# Reshaping a minibinder against a maleate isomerase family protein

The target is a maleate cis-trans isomerase family protein from Actinomycetes, and the starting design is a 75-residue helical minibinder. All structures and outcomes here are computed, not measured in an experiment.

Target sequence: MATGAEACERALKLYGARRIGVVTPYQPIGDANVVRFFGEIGFEVTKIEGLKCPTAVSIAHVTEDELRRAILAVDGPEVDAIVQCGTNLSMVRLADEAERWLGKPVIAINAATWWMALRENGIREKVYGAGSLLREY

Starting binder: MKEELKKLVDEYAEEVREELVDDELLEKLLDIAYKILEKQVEEFEESGGEYPIDPEQMVKVQISDAIYIYDQLKQ

Structure prediction before any mutation:
Amino acid sequence: MATGAEACERALKLYGARRIGVVTPYQPIGDANVVRFFGEIGFEVTKIEGLKCPTAVSIAHVTEDELRRAILAVDGPEVDAIVQCGTNLSMVRLADEAERWLGKPVIAINAATWWMALRENGIREKVYGAGSLLREY
Amino acid sequence: MKEELKKLVDEYAEEVREELVDDELLEKLLDIAYKILEKQVEEFEESGGEYPIDPEQMVKVQISDAIYIYDQLKQ
């Protein structure tokens, strides 16, 4: 299992989440792969918003406004947590902000990866401003 | 690809050291960032290269996230 995927799985299990909203930089085929992946490991993707970035380089040009809209688009009353996929689409700070808007976990894949890596390397200090995973666990 | 990635990481790490206080925590976080990047390359290669990647962008993202985490820990 890929490192980022493993980190997201661990985070979702920690939160007790089952039904998730997902944001990706991908085209519909990539989005379908993400839905299948989460389904295979026990999580229902209720909404997915793929930003349809045409190239790996174009992912760097995704704006915070685009990300905010995508986060809101995949949220809903039955959504336990939101996951952002795509390691080149970093939104570590924005995910922390989004948790305050929504009152539920917003897991940026890079925040989850750093959470897992920090704890595995014995760095147990809580990190503020990078989402509830790094702040609380 | 690993050789290219390693060169980029070394280059960006040196730039960070020149701009920030070089200390033990910073070095630990940079080492972690490199290990994350190394695994990402391995995962890409194991997938048979099925999706587009940009090594320079990969490095920029992980180093930027490392710096952000470093800054939050120092506050």

The binder lays helices 2 and 3 against the target. Its Ile32, Ala33, Ile36, Ala66 and Ile69 surround target Trp114. At one end, binder Glu43 hydrogen-bonds to target Thr3. At the other, binder Tyr68, Gln72 and Leu73 meet the target loop from Val127 to Ala130.

Each variant makes several replacements in the binder and is compared with the parent, the best design up to that point.

## Variant 1

Problem: Would p.Leu29Arg, p.Val61Glu and p.Asp65Phe be expected to raise or lower binding?

Solution: Lower it, by a wide predicted margin. On helix 3, Phe65 settles against target Val92 and Trp114, while Glu61 takes over Asp65's hydrogen bonds to target Ser90 and Asn110. Binder Tyr68 loses its bond to target Gly129. Arg29 reaches target Ile123, and placing its charge beside hydrophobic residues may be costly.

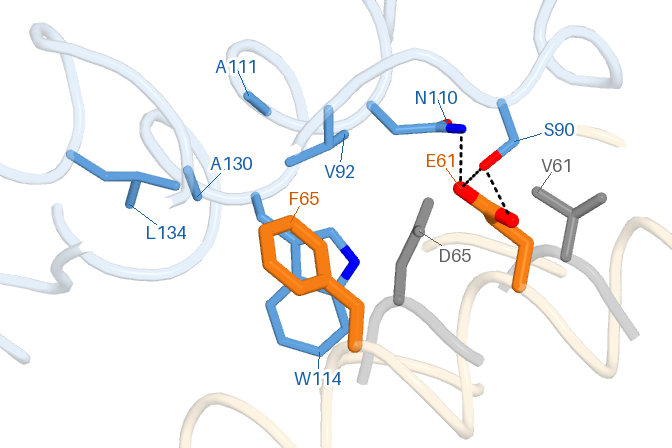
Replacements p.Asp65Phe and p.Val61Glu near target Ser90, Asn110 and Trp114, with old side chains gray, new ones orange and target residues blue. These views use one predicted model apiece and draw its polar contacts as dashes; the text goes by what most predictions agree on, which may be fewer bonds.

## Variant 2

Problem: What's the verdict on p.Glu43Pro, p.Gln62Glu, p.Ala66Pro and p.Gln72Asn?

Solution: Strongly unfavourable, with much weaker predicted binding. The complex cannot be modelled reliably, so there are no new contacts to inspect. Proline cannot donate a backbone hydrogen bond, and it plausibly disrupts both binding helices.

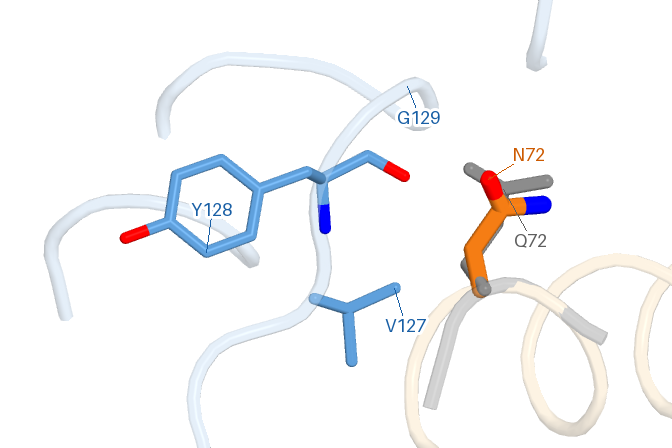
Replacement p.Gln72Asn with target Val127, Tyr128 and Gly129.

## Variant 3

Problem: Are p.Glu43Phe, p.Asp54Asn and p.Leu73Met expected to increase affinity?

Solution: No, little change is expected. Phe43 still rests on target Ala2 but cannot hydrogen-bond to Thr3, and Asn54 drifts from target Val57. Met73 adds target Glu125 to its contact with Val127. Gains and losses may cancel, and the parent stays.

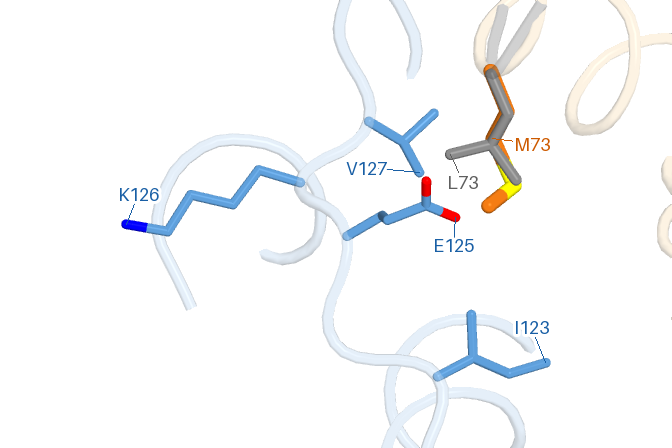
Replacement p.Leu73Met beside target Glu125 and Val127.

## Variant 4

Problem: Is the variant with p.Glu38Leu, p.Ala66Val and p.Tyr68Asp better, worse or tied?

Solution: Worse, in the prediction. Asp68 forms a salt bridge with target Arg93 but gives up the ring's packing on Val92, Gly129 and Ala130, probably a poor trade at an exposed edge. Val66 still touches target Trp114, and position 38 stays off the interface.

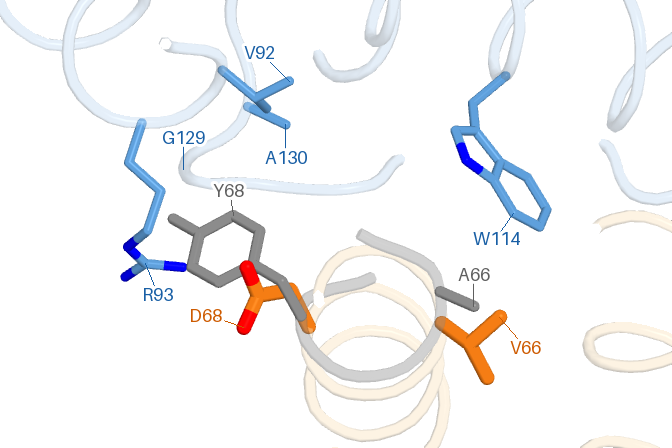
Replacements p.Tyr68Asp and p.Ala66Val with target Arg93, Trp114 and Gly129.

## Variant 5

Problem: Would p.Glu43Asp, p.Gln57Asn, p.Val61Ile and p.Gln62Asn strengthen the binder's modelled grip?

Solution: Yes, predicted binding strengthens, and this becomes the parent. Asn57 swaps packing for a hydrogen bond to the backbone of target Asn88, while the larger Ile61 covers both Asn88 and Ser90. Asp43 and Asn62 keep hydrogen bonds to target Thr3 and Trp114, respectively. Shorter polar side chains may allow a closer fit, though no single replacement can take the credit. The gain comes despite binder Asp65 losing its bonds to target Ser90 and Asn110.

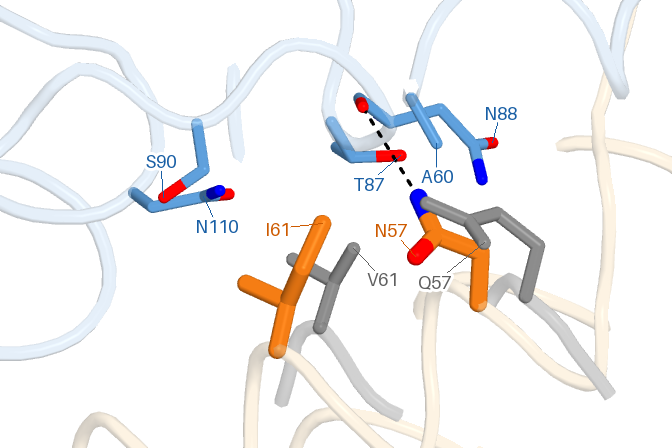
Replacements p.Val61Ile and p.Gln57Asn around target Asn88 and Ser90.

## Variant 6

Problem: What do p.Ile32Val, p.Ile36Gly, p.Glu50Ile and p.Gln72Phe do to binding?

Solution: They are predicted to impair it badly. Gly36 abandons the patch formed by target Thr113, Trp114 and Ala117, probably leaving a cavity, and Val32 no longer reaches target Asn121. Ile50 trades a hydrogen bond to target Asn33 for packing on target Ile29. Phe72's added contact with target Tyr128 does not compensate.

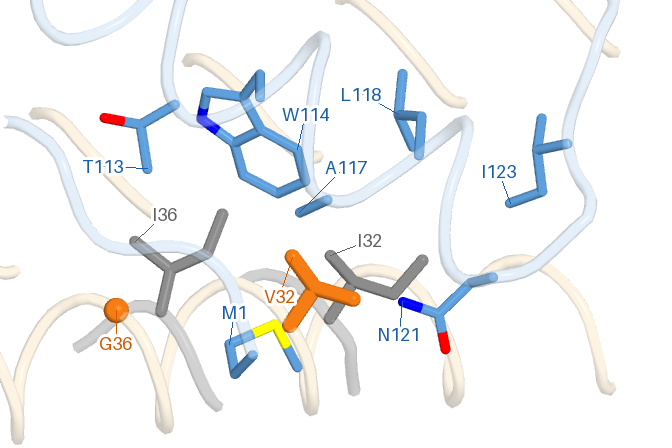
Replacements p.Ile32Val and p.Ile36Gly facing target Thr113, Trp114, Ala117 and Asn121.

## Variant 7

Problem: Relative to the parent, are p.Ile36Thr, p.Lys39Ala, p.Glu50Ala and p.Ala66Gly predicted to raise or lower binding?

Solution: They are predicted to lower it sharply. Every side chain shrinks. Thr36 and Gly66 retreat from the surface around target Trp114, Ala39 only grazes target Thr3, and Ala50 cannot hydrogen-bond to target Asn33. The interface appears to loosen throughout.

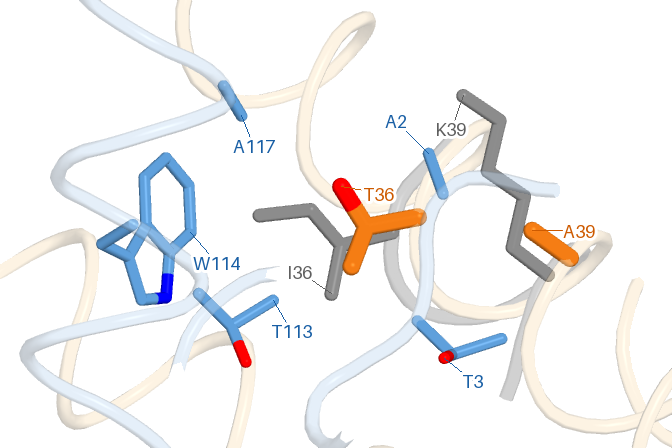
Replacements p.Ile36Thr and p.Lys39Ala with target Thr3, Thr113 and Ala117.

## Variant 8

Problem: What's the verdict on p.Tyr51Leu, p.Ile69Trp and p.Leu73Arg?

Solution: Unfavourable, with a large predicted drop. On helix 3, Trp69 extends to target Ala130 and Leu134, and Arg73 exchanges packing on target Val127 for a salt bridge with Glu125. In the binder's loop, however, Leu51 slips off target Tyr26 and Glu50 releases target Asn33. Those losses, or crowding by the tryptophan, could be responsible.

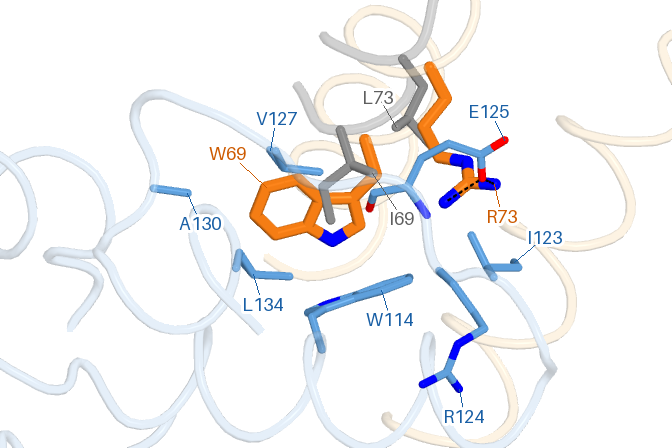
Replacements p.Ile69Trp and p.Leu73Arg with target Trp114, Glu125 and Val127.

## Variant 9

Problem: Are p.Ala33Leu, p.Asp43Arg and p.Asp65Asn expected to increase affinity?

Solution: No, a decrease is expected. Leu33 and Asn65 still touch target Trp114, but Arg43 loses the backbone bond to target Thr3. This is the start of a target helix, where exposed backbone NH groups generally suit a negative charge better than a positive one.

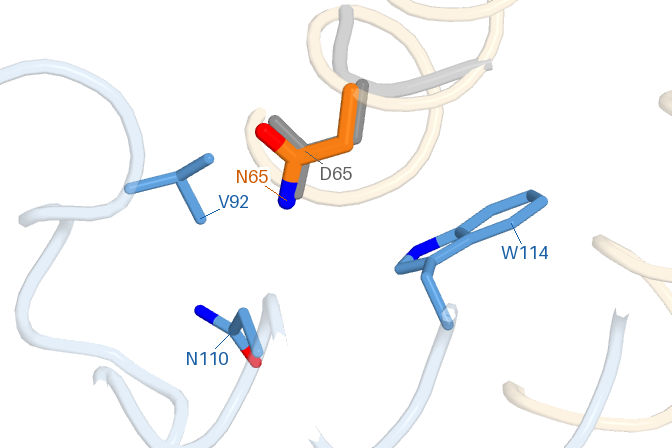
Replacement p.Asp65Asn near target Val92, Asn110 and Trp114.

## Variant 10

Problem: How should we tag p.Ala33Leu, p.Asp43His, p.Glu50Asn and p.Pro52Ser: better, worse or tie?

Solution: Worse, and the computed gap is large. His43 drops the hydrogen bond to target Thr3, and Asn50 the one to target Asn33. Leu33 stays on target Trp114. Ser52 loses proline's packing on target Tyr26 and Ala56, perhaps leaving the binder's loop too flexible.

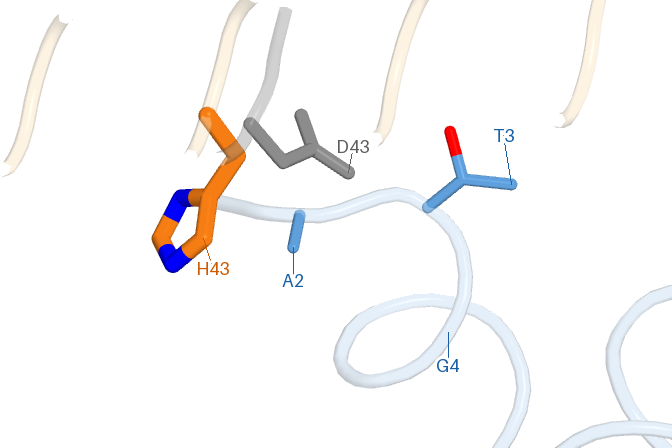
Replacement p.Asp43His beside target Ala2, Thr3 and Gly4.

## Variant 11

Problem: Would p.Leu29Glu, p.Asp43Pro and p.Asn62Gln be expected to strengthen the grip?

Solution: No, the modelled grip is far weaker. Glu29 presses a charge against target Trp114, where leucine sat loosely, and Pro43 lets go of target Ala2 and Thr3. Gln62 preserves the hydrogen bond to target Trp114, so the helix 2 replacements are the likelier causes.

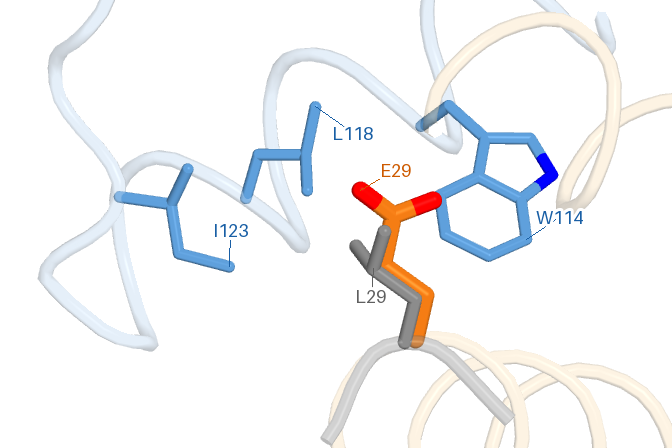
Replacement p.Leu29Glu with target Trp114, Leu118 and Ile123.

## Variant 12

Problem: What effect do p.Leu20Asn, p.Lys28Arg and p.Lys35Arg have on binding?

Solution: They are predicted to enhance it, making this the new parent. Arg35 hydrogen-bonds to target Asn121, where lysine had no lasting contact. Arg28 keeps lysine's bond to the Asn121 backbone and its packing on target Ile123. Asn20 lies away from the interface. Arginine's reach and broad hydrogen-bonding head plausibly suit this rim, although the replacements are not tested separately.

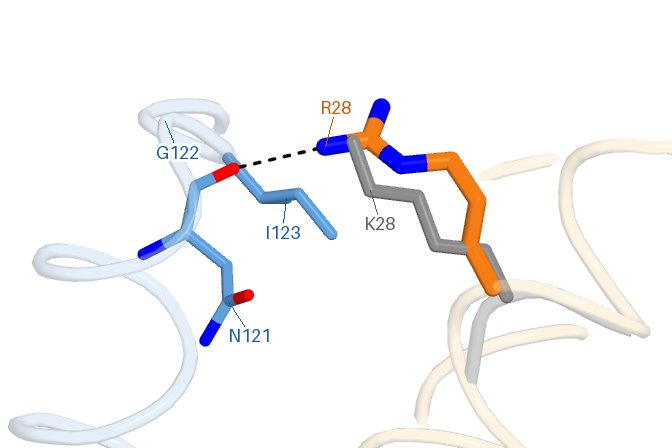
Replacement p.Lys28Arg beside target Asn121, Gly122 and Ile123.

## Variant 13

Problem: Would p.Asp54Tyr, p.Ile63Phe and p.Asp65Ile be expected to raise or lower binding?

Solution: Lower it, according to the prediction. Tyr54 gains packing on target Ala60, but this position's backbone bond to target Asn88 disappears, as does binder Glu50's bond to target Asn33. The bulky ring may displace the loop. Ile65 stays on target Trp114, and Phe63 remains outside the interface.

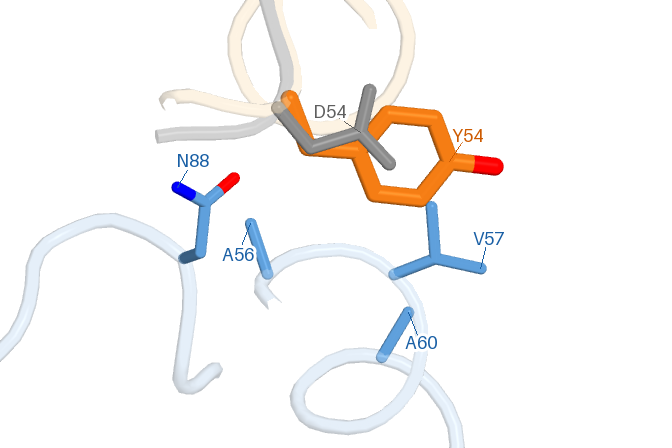
Replacement p.Asp54Tyr with target Ala56, Val57, Ala60 and Asn88.

## Variant 14

Problem: What's the verdict on p.Ile32Leu, p.Lys39Gln and p.Asp43Asn?

Solution: Unfavourable, with weaker predicted binding. Leu32 adds contact with target Leu118, but Gln39 and Asn43 only brush target Thr3, and binder Asn62 loses its bond to target Trp114. Neutral amides seem to hold the target's N-terminus less well than the charged pair.

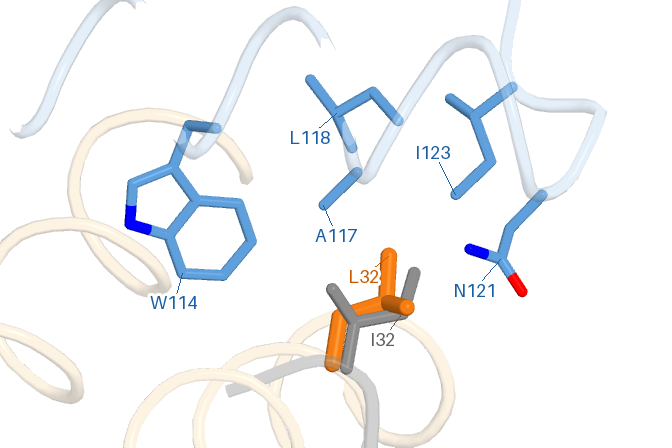
Replacement p.Ile32Leu with target Trp114, Leu118 and Asn121.

## Variant 15

Problem: Are p.Ile32Leu, p.Asp54Pro, p.Asn57Asp and p.Ile61Leu expected to increase affinity?

Solution: No, a large decrease is expected. Leu32 again reaches target Leu118, but Pro54 and Asp57 both lose hydrogen bonds to target Asn88, and Leu61 leaves target Ser90. Aspartate, unlike asparagine, has no side-chain hydrogen-bond donor, which may explain its detachment.

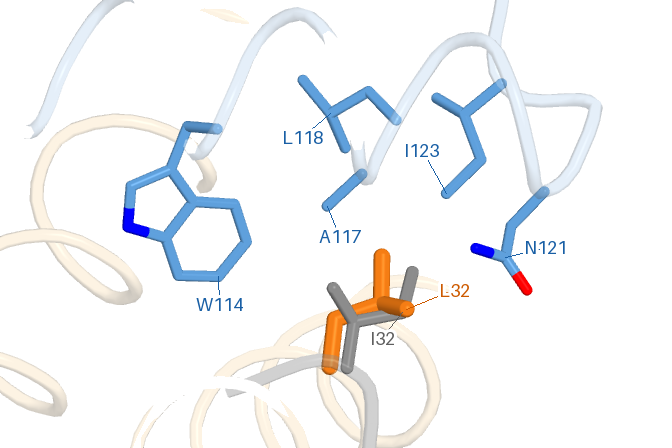
Replacement p.Ile32Leu among target Trp114, Ala117, Leu118 and Ile123.

## Variant 16

Problem: Do p.Ile32Val, p.Arg35Glu and p.Ile36Pro come out better, worse or tied?

Solution: Far worse, by prediction. Glu35 still hydrogen-bonds to target Asn121, but Val32 leaves target Trp114 and Pro36 leaves target Ala117. Proline probably distorts helix 2, which would fit the loss of more distant bonds to target Thr3 and Asn88.

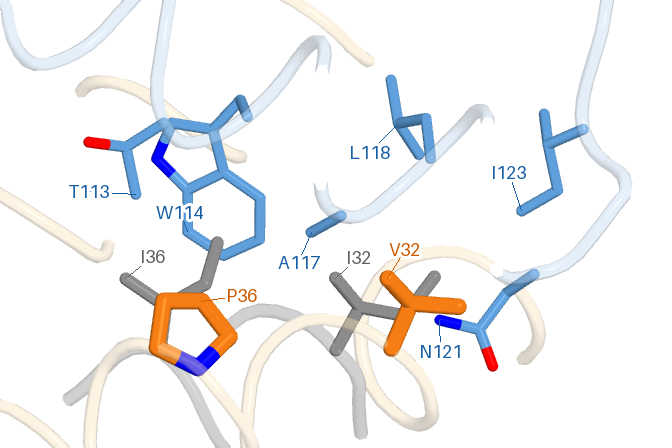
Replacements p.Ile32Val and p.Ile36Pro with target Thr113, Trp114, Ala117 and Asn121.

## What this target wants

The best design is variant 12, which also carries the replacements from variant 5. It has a confidently modelled interface and is predicted to bind far better than the start.

Final binder: MKEELKKLVDEYAEEVREENVDDELLERLLDIAYRILEKQVEDFEESGGEYPIDPENMVKINISDAIYIYDQLKQ

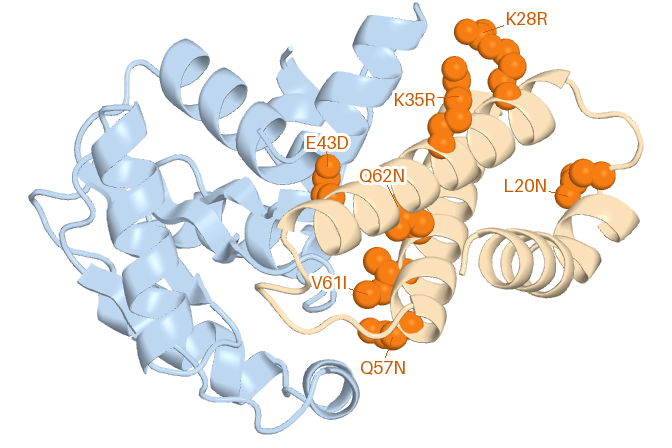
The final complex, with the target pale blue, the binder pale orange and side chains that differ from the start as orange spheres.

Because replacements come in groups, preferences at single positions are inferences. The predictions favour a snug hydrophobic collar around target Trp114: isoleucine at binder positions 32, 36 and 69, with alanine at 33 and 66.

Around that core, they favour well-placed polar groups. Binder Arg28 and Arg35 hold target Asn121, and Asn62 bonds to target Trp114. Binder Asn57 and the Asp54 backbone engage target Asn88, with Ile61 packed alongside. Binder Lys39 and Asp43 meet target Thr3, though a variant with Phe43 ties its parent. The binder's Glu50, Tyr51, Pro52 and Tyr68 are worth keeping at the edges.

The predictions argue against proline in the binding helices, a smaller residue at 36, a charge at 29, and trading established packing for a salt bridge. On this target, extra contacts alone do not reliably improve predicted binding.